Q: One lysine on a strand of the target meets the starting binder through its charged tip, its hydrocarbon stem and its backbone. The target is the antibiotic biosynthesis monooxygenase from Saccharibacillus, and the design is a 92-residue minibinder.

Target: MIIIHADMQIKPEKREAFLQTVQALVAGSQAEDGCLRYTLTQDVSNLDRFTMVEVWADEEAVQLHNASSHFTGFFKVSTDFFALPLKVEKFVAADQ

Starting binder: DPRKYLNPEDRRIERTLFELLELLERVGKRAYAALVRAYKRALARSRGPADREEITKDFKFKAFMLSFNVAMSRSDIKNALRRLYREAVARQ

How do the two fit together?

A: Every structure here is computed, and every change in binding is a model's judgment of the interface, with nothing measured. That lysine is target K90. From the binder's second helix, D76 forms a salt bridge with it, M72 rests against it, and S75 and N79 hydrogen-bond to its backbone. Earlier in that helix, F61, F64, M65 and F68 cover a hydrophobic patch that includes target F71, F75, L86 and V88, while binder K60 pairs with target D80.

Q: Call the best design so far the baseline. Is it correct to say that the binder mutant F68→Y outperforms it?

A: Correct; it is predicted to bind better and becomes the baseline. The phenylalanine lies against target N66, F71 and V88. Tyrosine keeps those contacts and adds a hydrogen bond to N66, which probably explains the gain: a ring with a polar group suits a spot where an amide borders hydrophobic residues.

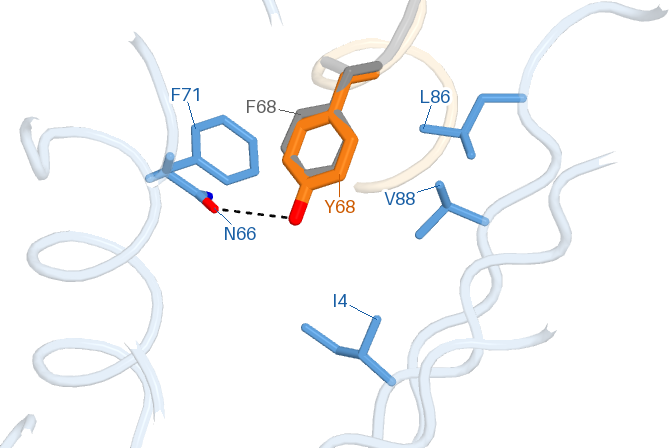
F68→Y near target N66, F71 and V88, with the old side chain gray, the new one orange and target residues blue. Here and below, any dashes link polar atoms that lie close in one sampled model; the text follows the consensus of the predictions, so the two can differ.

Q: How would you classify the effect of D76→K on binding: increased, decreased or unchanged?

A: Sharply decreased, by prediction. Binder D76 sits near the like-charged target E59 but pairs with target K90. The mutant cannot be placed reliably on the target, plausibly because the attraction to K90 turns into repulsion.

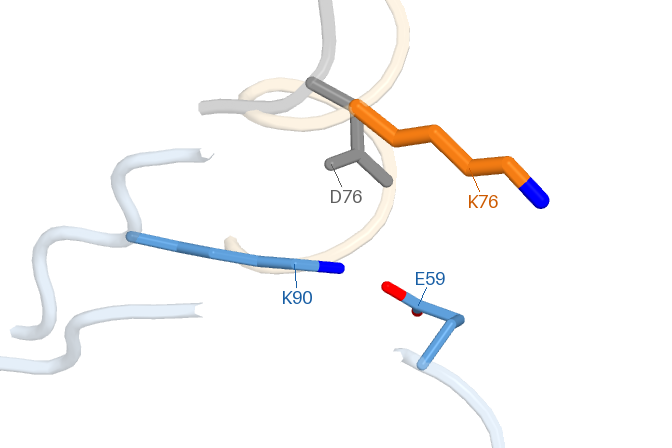
D76→K with target E59 and K90.

Q: Is the S75→K mutant a weaker or stronger partner?

A: Much weaker, the prediction suggests. The small serine fits against target K90 and bonds to its backbone. With lysine, no dependable complex emerges. A long, positive side chain may be hard to accommodate so close to the target's own lysine.

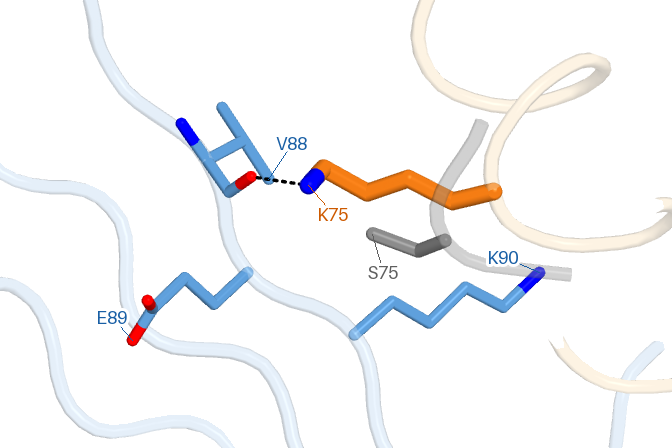
S75→K beside target V88, E89 and K90.

Q: Is K60→H/M72→Q/N79→D likely to be harmful to binding?

A: Yes, it is expected to be very harmful. In the baseline, K60 pairs with target D80, M72 touches target I4 and K90, and N79 bonds to the K90 backbone. The mutations put all of these at risk, but the mutant's position is uncertain and the blame cannot be divided.

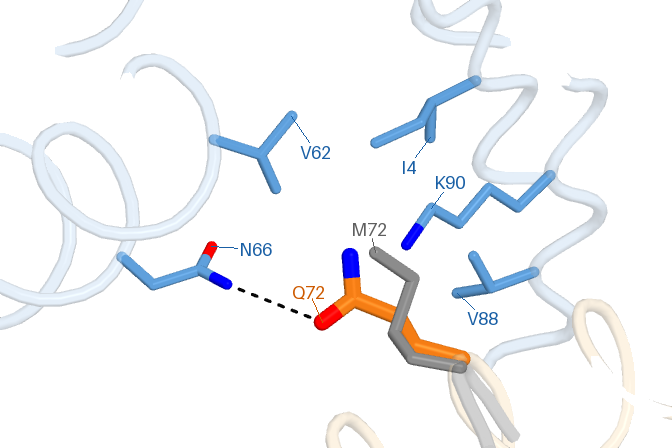
M72→Q among target I4, V62, N66, V88 and K90.

Q: Is binding better after F61→W/M72→Y/D76→Q, or not?

A: It is not; predicted binding is far worse. Binder F61 lies on target T72, F75 and K76, while binder M72 and D76 both meet target K90. Larger rings might crowd the interface, and glutamine gives up the salt bridge, but there is no trustworthy structure to show which matters.

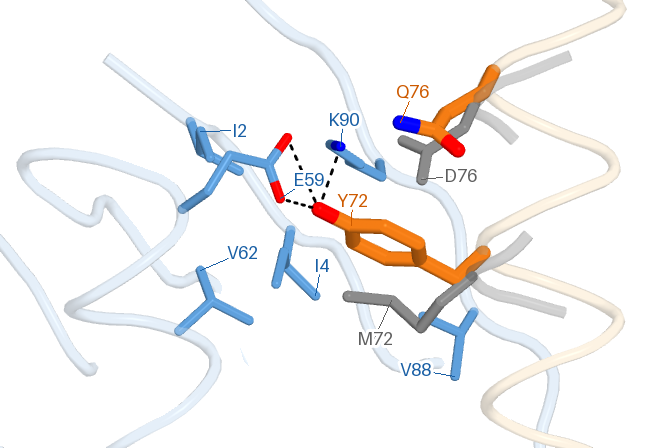
M72→Y/D76→Q with target I4, E59, V62 and K90.

Q: Does S75→R make this a better or a worse binder?

A: A far worse binder in the model, with no settled binding position. Arginine, like lysine, puts length and positive charge where serine approaches the backbone of target K90. Either size or charge could account for both results.

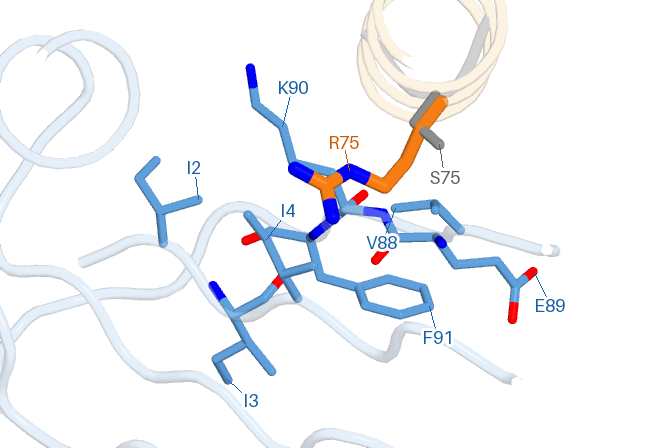
S75→R laid onto the earlier design's pose, near target I4, E89, K90 and F91.

Q: Is it correct that M65→H/A71→F/M72→Q outperforms the baseline?

A: Incorrect; it is predicted to underperform badly. Binder M65 contacts target F71, binder A71 only grazes target V88, and binder M72 meets target I4 and K90. The mutant makes both methionine sites more polar and adds a bulky ring. Its placement is unresolved, and any of these changes could be responsible.

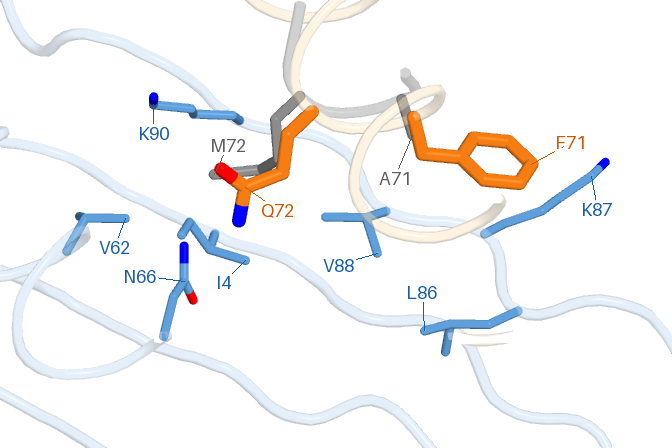
A71→F/M72→Q with target I4, L86, K87, V88 and K90.

Q: Is binding increased, decreased or unchanged with F64→I/Y68→W/D76→N?

A: Increased, by prediction, and all three mutations enter the baseline. Binder I64 keeps the contact with target F75 and trades target L86 for T79 and F82. Binder W68 retains the tyrosine's contacts, including a hydrogen bond to target N66, and also reaches target A6.

Binder N76 replaces the salt bridge to target K90 with a hydrogen bond and removes a negative charge from beside target E59. Binder K60 also comes to rest on target T79. Fuller packing and less repulsion may both help, but no single mutation can take the credit.

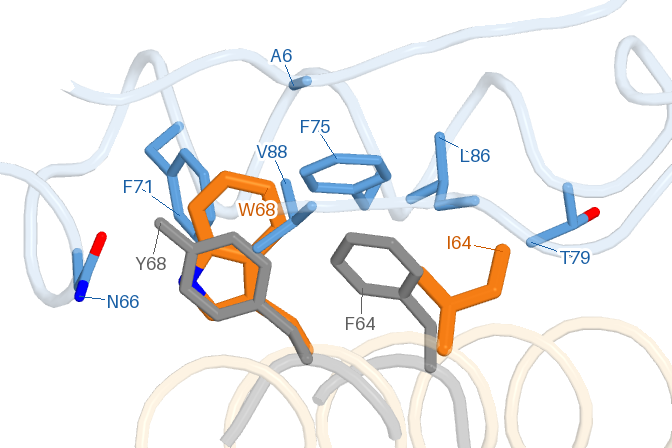
F64→I/Y68→W with target A6, N66, F71, F75, T79 and L86.

Q: Is I64→L/A71→I/N76→M a weaker or stronger partner?

A: Far weaker, it appears from the model, which finds no convincing arrangement. The baseline has I64 against target F75, T79 and F82, A71 against target V88, and N76 bonded to target K90. Methionine is a poor substitute for that amide, though the altered shapes at 64 and 71 could matter as much.

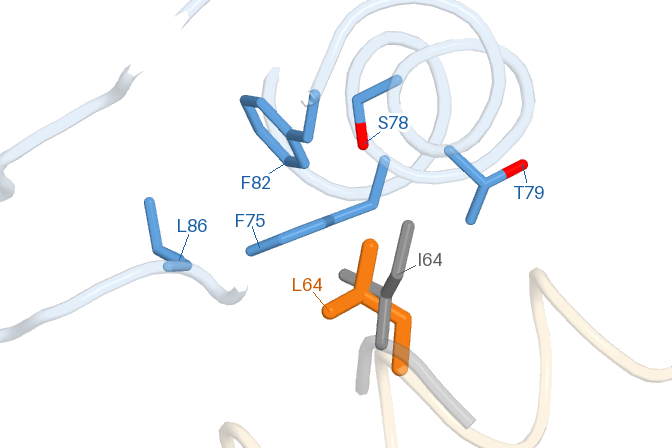
I64→L near target F75, T79, F82 and L86.

Q: Is N76→E likely to harm binding?

A: Yes, the prediction is worse. Glutamate forms a salt bridge with target K90 but brings negative charge back beside target E59. Elsewhere, binder S75 gains contact with target E89, and binder W68 loses its hydrogen bond to target N66. The salt bridge apparently does not cover those costs.

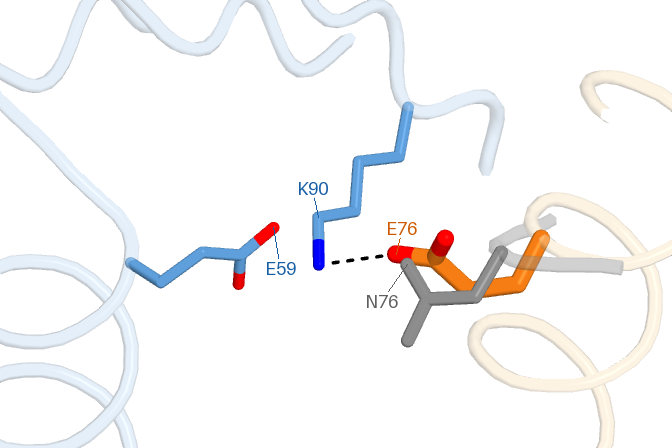
N76→E with target E59 and K90.

Q: Is binding better after A71→V, or not?

A: No, it is computed to be much worse. Alanine already touches target V88, and the valine mutant has no reliable fit. Valine branches right next to the backbone, which may crowd this contact or strain the helix.

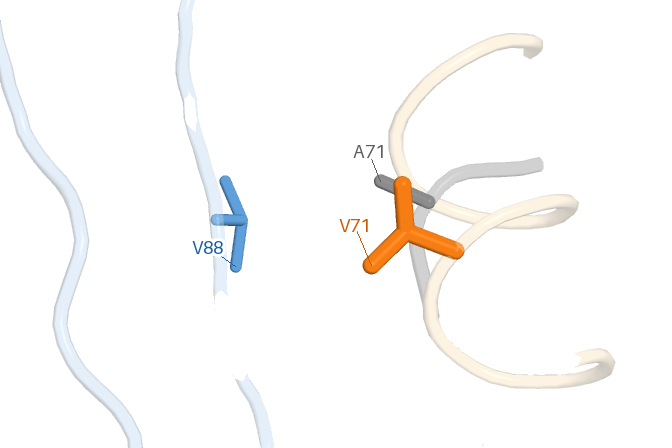
A71→V beside target V88.

Q: Would you assess M72→F as giving a better or a worse binder?

A: A much worse one, as modelled. Methionine lies along target K90 and can bend to fit. A rigid ring may be unable to do so, although the mutant's placement is too uncertain to show a clash.

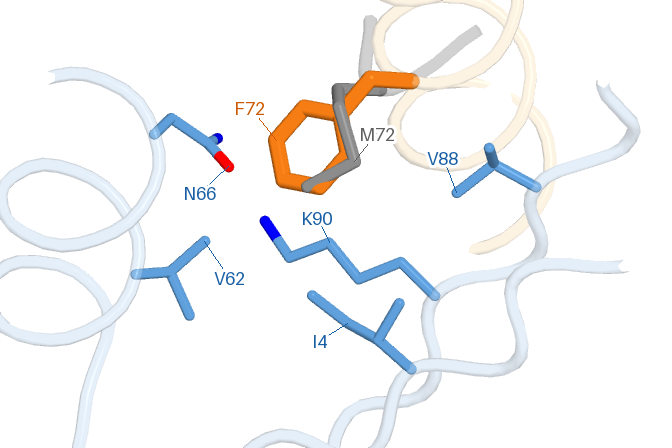
M72→F among target I4, V62, N66, V88 and K90.

Q: Would it be correct to say that N76→K outperforms the baseline?

A: Incorrect; its predicted binding falls far below. The amide that bonds to target K90 is gone, and no well-defined complex results. Lysine fares poorly here whether it replaces aspartate or asparagine, which is consistent with repulsion from K90.

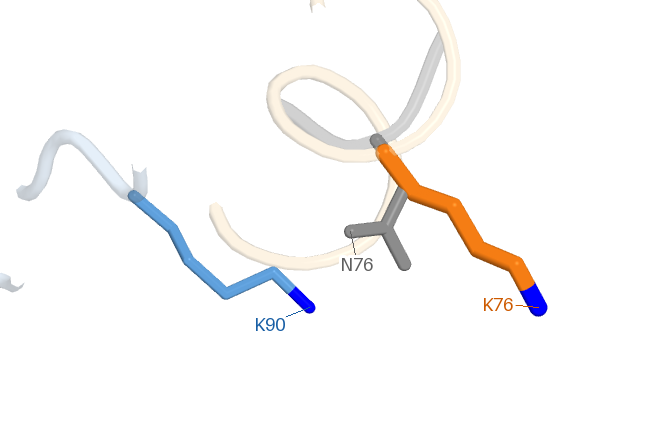
N76→K beside target K90.

Q: How do you classify binding after A71→Q: increased, decreased or unchanged?

A: Greatly increased in the prediction, and this mutant becomes the baseline. Alanine simply touches target V88. Glutamine lies against target K87 and V88 and hydrogen-bonds to the backbone of L86 and V88. Its unbranched stem probably fits where valine's fork does not, carrying an amide out to the target's available backbone groups.

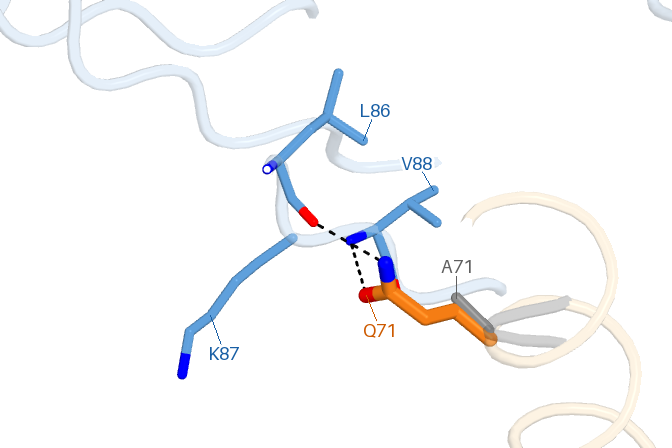
A71→Q with target L86, K87 and V88.

Q: Does Q71→W/S75→N/N79→M give a weaker or stronger partner?

A: A far weaker one, going by the model. Binder W71 keeps the backbone bond to target L86 but loses the one to V88. Binder N75 bonds to the backbone of target V88 as well as K90. Binder M79 gives up its bond to K90 and lies against target K90, F91 and V92. Binder R82 exchanges a salt bridge with target E89 for a bond to the K90 backbone. With gains alongside losses, the contacts do not readily explain so large a drop.

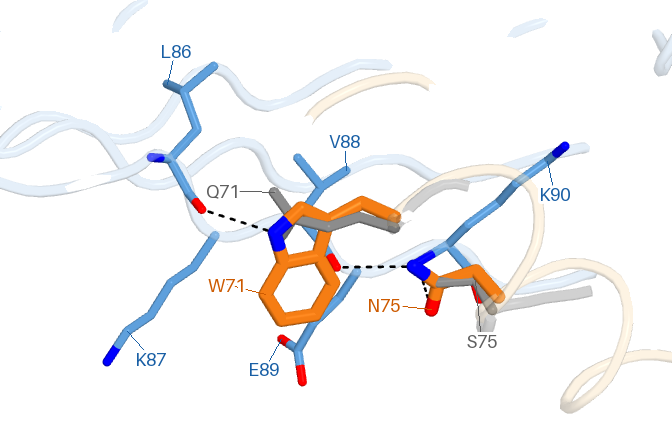
Q71→W/S75→N along target L86, K87, V88, E89 and K90.

Q: Is N79→Y likely to be harmful?

A: Yes, it is expected to weaken binding. Tyrosine still touches target V92 but loses asparagine's bond to the backbone of target K90. Binder R82 also loses its salt bridge to target E89, and binder W68 its packing against target N66, while binder M72 gains target I4. The lost polar contacts seem to outweigh anything the ring offers.

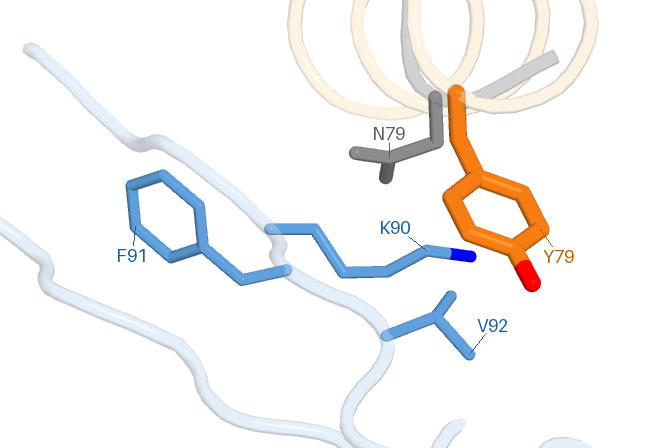
N79→Y near target K90, F91 and V92.

Q: After K60→A, is binding better or not?

A: It is predicted to be far worse. The lysine rests on target T79 and pairs with target D80. Alanine has neither the reach nor the charge, and the mutant cannot be positioned with confidence, suggesting that K60 anchors this end of the interface.

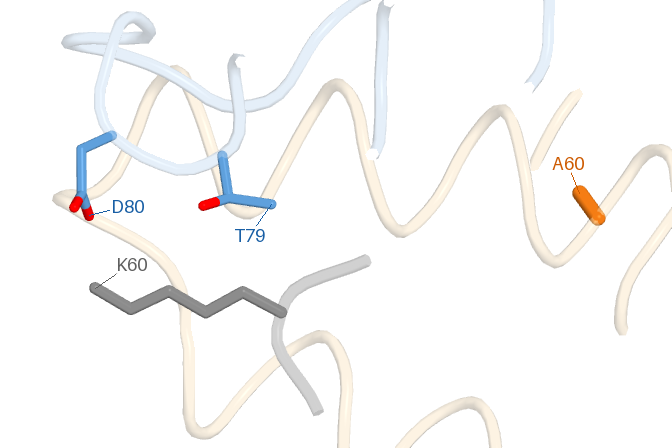
K60→A laid onto the earlier design's pose, with target T79 and D80.

Q: Which design comes out best overall?

A: The one carrying F64→I/F68→W/A71→Q/D76→N, which is predicted to bind far better than the start and has a confidently modelled interface.

Its sequence: DPRKYLNPEDRRIERTLFELLELLERVGKRAYAALVRAYKRALARSRGPADREEITKDFKFKAIMLSWNVQMSRSNIKNALRRLYREAVARQ

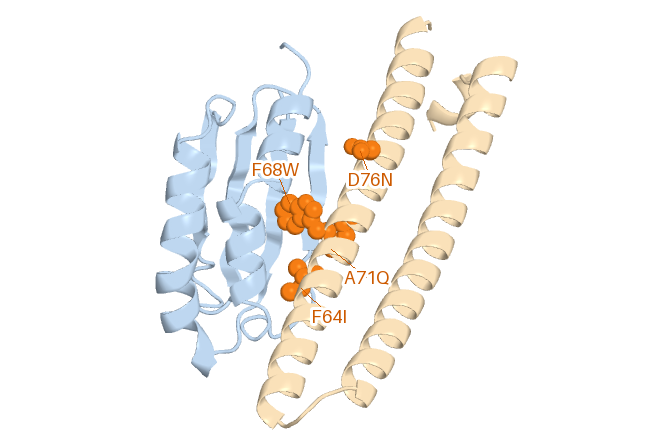
The final complex, with the target pale blue, the binder pale orange and side chains that differ from the start as orange spheres.

Q: What does this target want from a binder?

A: The predictions favor a helix that covers the hydrophobic patch and offers polar side chains to the neighboring strand. Binder F61, I64, M65 and W68 cover the area around target F71 and F75, with position 68 best served by an aromatic that can also hydrogen-bond to target N66. Along target L86 to K90, the backbone is met by binder Q71, a small S75 and N79. A flexible M72 and a neutral N76 on the binder also engage target K90. Salt bridges flank the interface, from binder K60 to target D80 and from binder R82 to target E89.

The predictions disfavor long, positive side chains at binder position 75, lysine or glutamate at 76, valine at 71, phenylalanine at 72, tyrosine at 79 and trimming K60 to alanine. Along the strand, they favor side chains that can hydrogen-bond to the backbone over added hydrophobic bulk.